The target was a RidA family protein with the sequence: MHSKMIFLFTALMLAGCAQTAPTKITRYTINSWESDIGYAAVVQTGNTYHISGVTCGGPNYKEAVSVCYKELGGILARHQLTSQNVVKENIYALDIEALQQQIPVRKNFYVGSQFPAATWVQVSRLYSPEHLIEIELIAVK

The starting minibinder had the sequence: NPVDLDEIFPLMDELRELYRKGGLSAADNRRIDELIARLEPIADRLEAQLAAAHDDQPNTQPIRRHVLDSARSLIDRVRAKQQ

Here is the predicted structure of the unmutated complex.
């Protein structure tokens, strides 16, 4: 009578503790002034792009808003993005009623009515005292 | 041959740096003139290509239009600052 002793080692599977790699953070700077003040034009985390606020001026809000969206379009394009990738928009204005009159310029930037989550507020001062508006975006590739 | 956007970005980057200076020296203004002389023909080619061709890659037309609009806006603002 052969007694076969079968030792079944139940391997305790430590499920759920797969260590994920740290999220890669890539910082994109364009101009020398950015490091001088501790600023990065774009910070990428995974597929998410945090776009620093662009401040804009001009003789009126129509021109200031137009300049801001043209600059933001250029920044997005550098990263192979368009307005359709934008998921969040914050707008800081010295005159919220004047900003509201520029809704048609803003809507034209967001092709196909692909609007982001948005916050618009009035502030007493921007970083550059000659500027009227600041717009910051978050985009996802 | 499609315009290479990587030709455009370095020219725009240097032009933005000069634009943000507090005051423009004579050397700064000469450099601005050189940068615009190089950038504007490339922007003209990009505009012509966008107007003439139907894009077989629809995702690239919005990107190229953004670059063109940004480049034109920057040139206009820099010229206004020189005056």

All structures and effects described here were predicted by computation rather than measured.

## Mutant 1: F9Q, P62S and H66Q

In the starting binder, the initial baseline, F9 on helix 1 lay against target R78. On helix 3, P62 touched target T82, and H66 touched target G73, T82 and F109. Introduced together, F9Q, P62S and H66Q compromised predicted affinity and were discarded. The complex could not be modelled reliably, and no single mutation could be blamed.

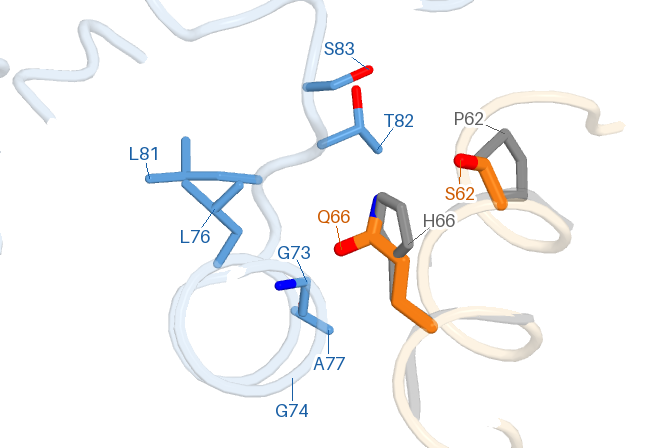
H66Q and P62S overlaid on the earlier pose near target G73 and T82, with old side chains gray, new ones orange and target residues blue. Each close-up shows one of several predicted models, with close polar atoms joined by dashes; the text follows the consensus of the predictions, so the two can differ.

## Mutant 2: F9L, E17R and S70T

On binder helix 1, F9 contacted target R78 and E17 hydrogen-bonded to target S32, while S70 on helix 3 grazed target K70, E71 and G74. Relative to the baseline, F9L, E17R and S70T made the predicted interaction weaker and were dropped. The binder's placement was too uncertain to interpret.

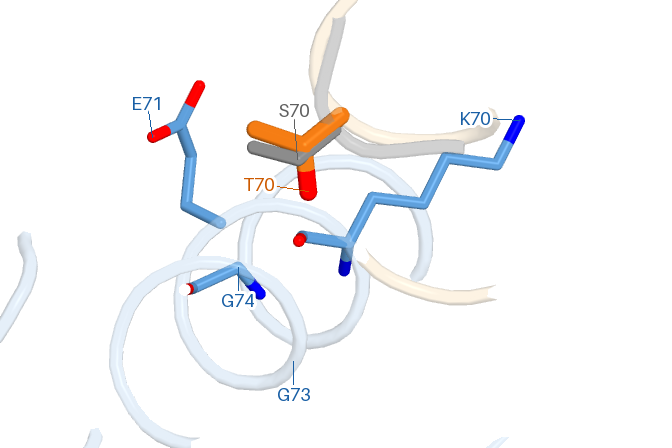
S70T overlaid on the earlier pose near target K70, E71 and G74.

## Mutant 3: E17R

E17R alone replaced the glutamate bonded to target S32. In this mutant, the modelled interaction was weakened, so E17 stayed. No dependable pose emerged, but arginine presumably could not replace glutamate as a hydrogen-bond acceptor.

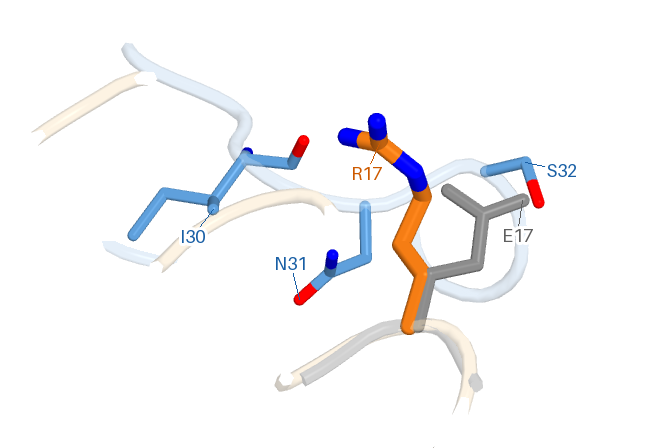
E17R overlaid on the earlier pose near target I30, N31 and S32.

## Mutant 4: H66N

H66N shortened the helix 3 side chain that touched target G73, T82 and F109. It greatly improved predicted binding and became the baseline. N66 kept only the contact with target G73, while binder E17 gained a hydrogen bond to the backbone of target S32. Glycine leaves a helix surface open to close approach, so the smaller asparagine may have let the binder seat better. The longer glutamine had been tested only alongside other mutations.

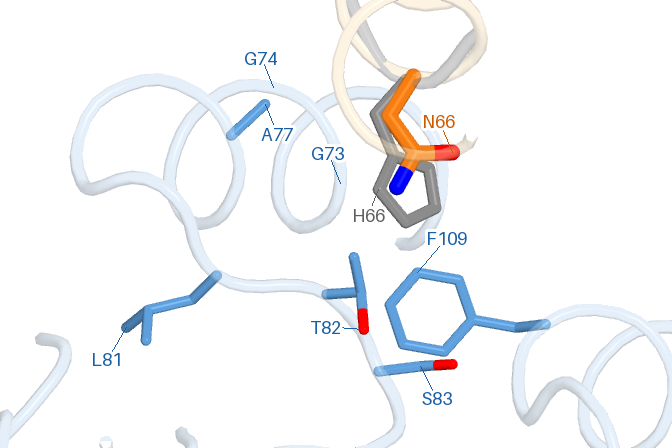
H66N beside target G73, T82 and F109.

## Mutant 5: P62E

Binder P62, on helix 3, rested on target T82. Introducing P62E improved predicted affinity, and the mutation was carried forward. E62 retained that contact, reached target V111 and hydrogen-bonded to both backbone and side chain of target S83. Binder D69 also came against target K70. The gain probably arose because a carboxylate can accept hydrogen bonds that the proline ring cannot.

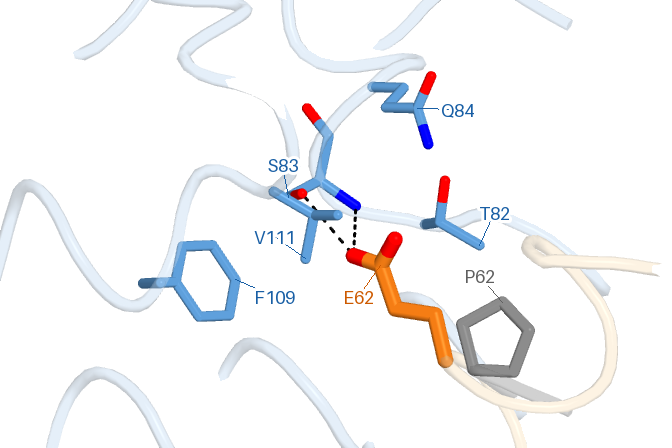
P62E beside target T82, S83 and V111.

## Mutant 6: F9Y, E17I and R65K

Binder F9 touched target R78, E17 engaged target N31 and S32, and R65 on helix 3 had no stable partner. Relative to the baseline, F9Y, E17I and R65K made the computed interaction far weaker and were rejected. Y9 kept its contact and K65 remained free, but I17 touched only target N31. Backbone hydrogen bonds from binder D13 to target N31 and binder E62 to target S83 also disappeared. Isoleucine's inability to bond with target S32 was a plausible cause, though not an isolated one.

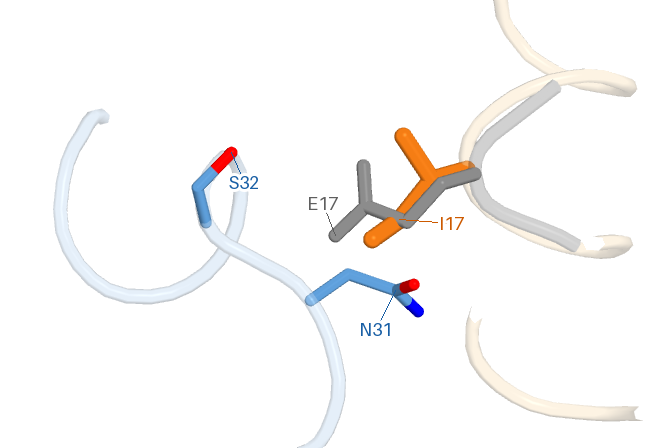
E17I beside target N31 and S32.

## Mutant 7: E62Y

E62Y replaced the glutamate that touched target T82 and V111 and bonded to target S83. The predicted interaction was severely weakened, and E62 was retained. No trustworthy pose was obtained, but the bulky ring was probably a poor substitute for a carboxylate at this polar site.

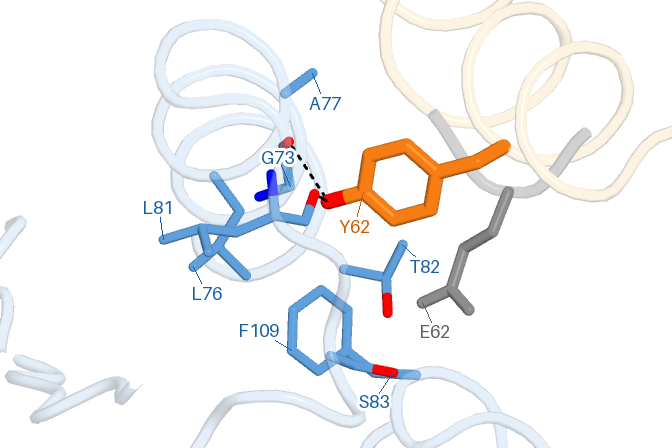
E62Y with target A77, T82 and S83.

## Mutant 8: N59Q

Binder N59, on helix 3, lay against target T82. N59Q had essentially no effect on predicted binding and was not adopted. The longer amide instead hydrogen-bonded to the backbone of target Q80, apparently an even exchange.

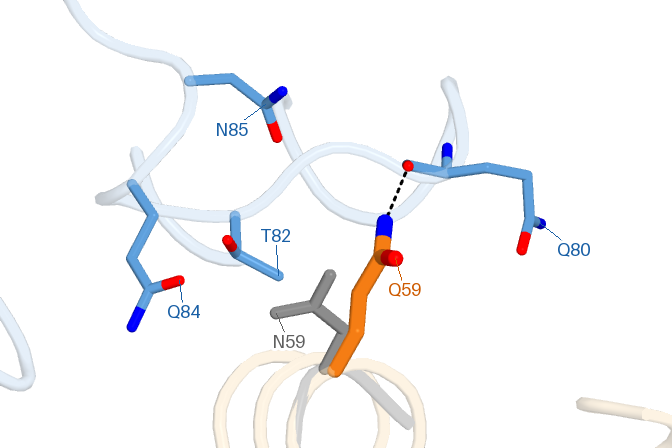
N59Q beside target Q80 and T82.

## Mutant 9: D69K

D69K reversed the charge of the helix 3 residue resting on target K70. It gave a sharply compromised predicted affinity and was discarded. K69 scarcely reached that lysine, and binder E62 lost both hydrogen bonds to target S83. Repulsion between the two lysines may have shifted the helix.

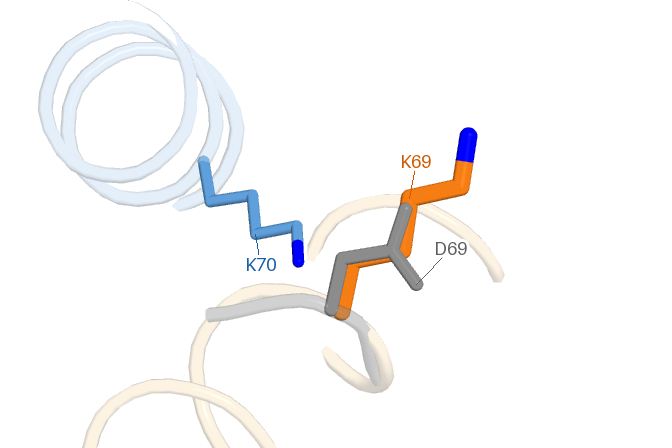
D69K beside target K70.

## Mutant 10: R16M, E17A and R77A

Binder R16 on helix 1 and R77 on helix 3 both formed salt bridges with target E71. R77 also touched target V67, and E17 bonded to target S32. Compared with the baseline, R16M, E17A and R77A made the modelled interaction weaker and were not kept.

M16 lay against target E71, A17 only brushed target N31, and A77 had no lasting contact. Binder R20 formed a substitute bridge to target E71, but binder E62 lost its bonds to target S83. The loss of several polar contacts probably mattered, although their shares could not be separated.

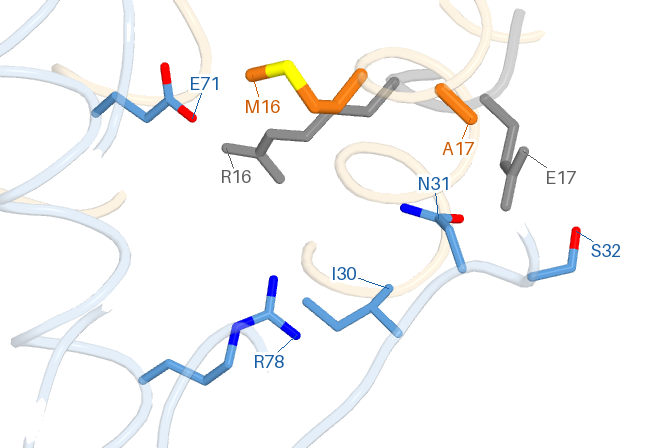
R16M and E17A near target N31, S32 and E71.

## Mutant 11: R16H

Binder R16 bridged to target E71 but also sat near the like charge of target R78. In the R16H mutant, the predicted interaction was preserved, and the baseline stood. H16 made only glancing contact with target N31 and E71, so relief of repulsion may have offset the lost salt bridge.

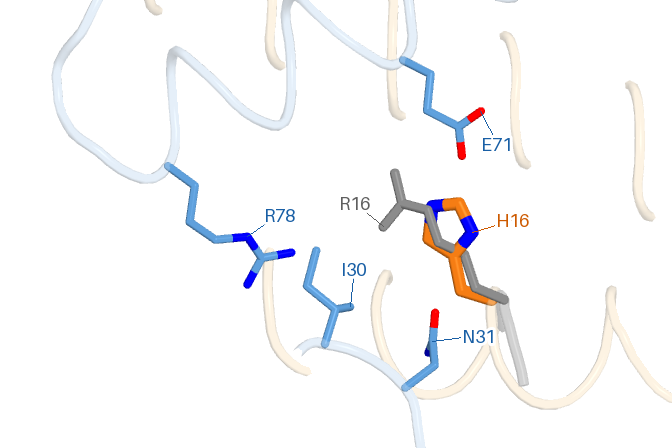
R16H near target N31, E71 and R78.

## Mutant 12: S70A

S70A removed the hydroxyl from a binder residue that skimmed target K70, E71 and G74. It left predicted binding about the same and was not retained. A70 still grazed target K70 and G74, suggesting that the hydroxyl contributed little.

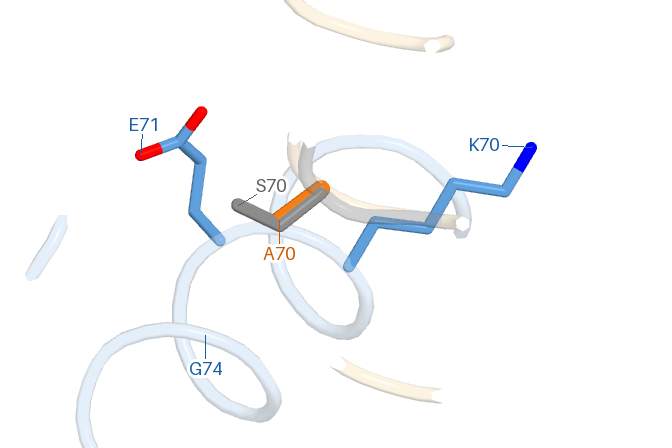
S70A beside target K70, E71 and G74.

## Mutant 13: R20I

Binder R20, on helix 1, leaned on target W33. With R20I, predicted affinity was conserved and the baseline was unchanged. I20 contacted target N31 as well as W33, which suggested that nonpolar surface could serve here without a positive charge.

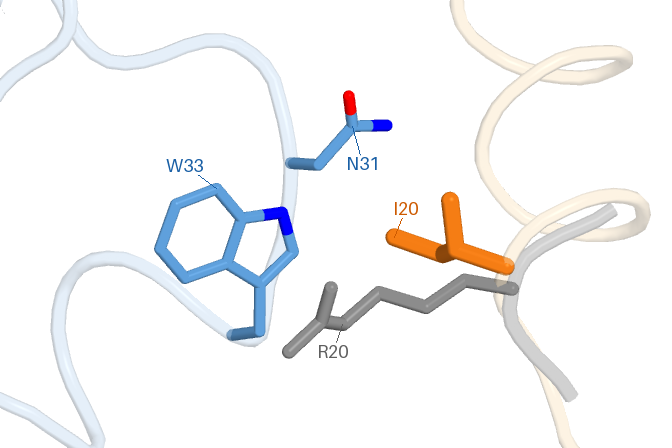
R20I beside target N31 and W33.

## Mutant 14: N59D

N59D placed a negative charge on a binder residue touching target T82. It made the computed interaction neither stronger nor weaker and was set aside. D59 kept the same contact, consistent with a position tolerant of different polar side chains.

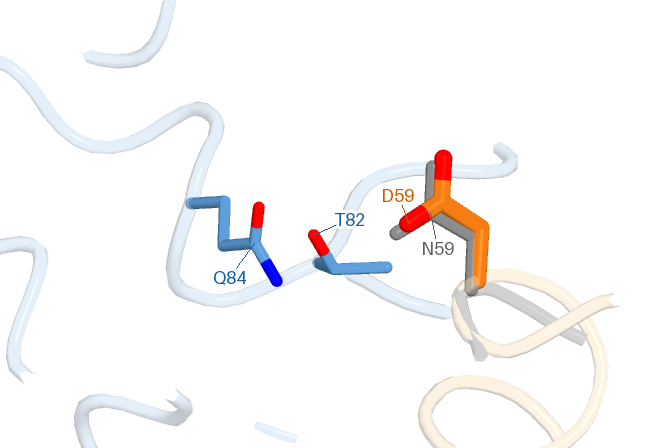
N59D beside target T82 and Q84.

## Mutant 15: R20F, H54G and T60E

Binder R20 contacted target W33, whereas binder H54 in a loop and T60 on helix 3 had no persistent target contacts. With R20F, H54G and T60E, the predicted interaction was strengthened, and all three entered the baseline. F20 lay against target W33, G54 remained unengaged, and E60 just reached target Q80. Target N31 gained a contact with binder R16 and a hydrogen bond with binder E17. Pairing two aromatic rings was a plausible source of the gain, but R20F was never tested alone.

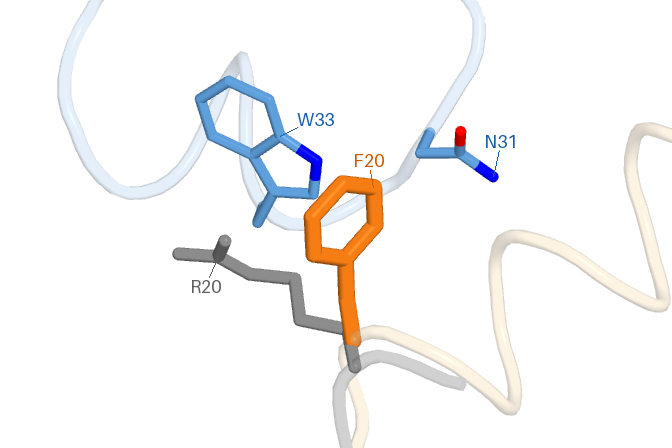
R20F beside target N31 and W33.

## Mutant 16: I63L

Binder I63, on helix 3, nestled against target A77, Q80 and T82. I63L had no appreciable effect on predicted binding, so isoleucine stayed. L63 kept the same partners, suggesting that either branched hydrophobic residue fitted. New contacts from binder F9 to target A77 and binder S70 to the backbone of target K70 brought no evident benefit.

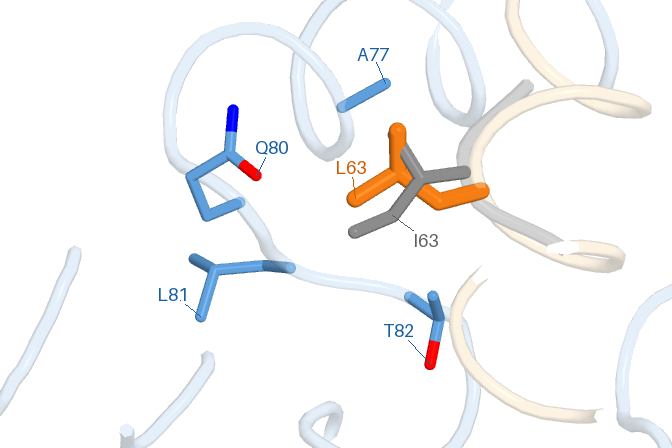
I63L beside target A77, Q80 and T82.

## The resulting design

The best design was mutant 15, which carried R20F, H54G, T60E, P62E and H66N. Its interface was modelled with confidence, and its predicted binding was far better than that of the starting binder.

Its sequence was: NPVDLDEIFPLMDELRELYFKGGLSAADNRRIDELIARLEPIADRLEAQLAAAGDDQPNEQEIRRNVLDSARSLIDRVRAKQQ

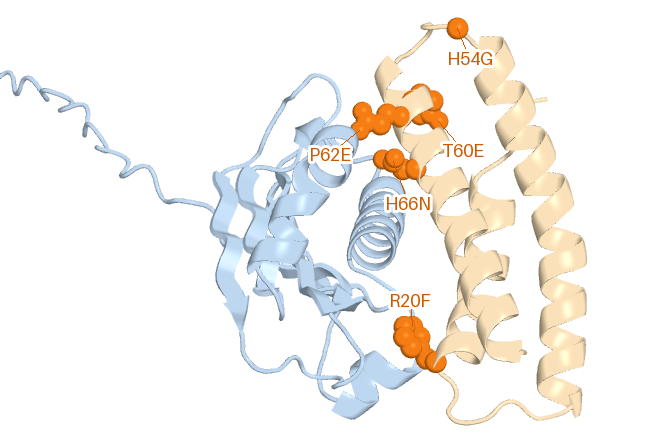
The final complex, with the target pale blue, the binder pale orange and side chains differing from the start as orange spheres.

## What the predictions favored

On binder helix 1, the predictions favored glutamate at position 17, hydrogen-bonded to the target's N31–S32 loop. Position 20 covered target W33, with phenylalanine in the best design, although arginine and isoleucine also made this contact. Binder F9 and D13 met target R78 through packing and a salt bridge, respectively, but neither was tested individually.

On binder helix 3, the clearest preferences were a compact asparagine at 66 against target G73 and a glutamate at 62 bonded to target S83. These were accompanied by isoleucine or leucine at 63, aspartate at 69 and serine at 73 against target K70, and arginine at 77 bridging to target E71. Binder positions 16, 59 and 70 tolerated the single mutations tried.

The predictions argued against replacing binder E17, since every mutant lacking it fared worse. They also disfavored the larger histidine at 66, tyrosine at 62, and a positive charge at 69 facing target K70.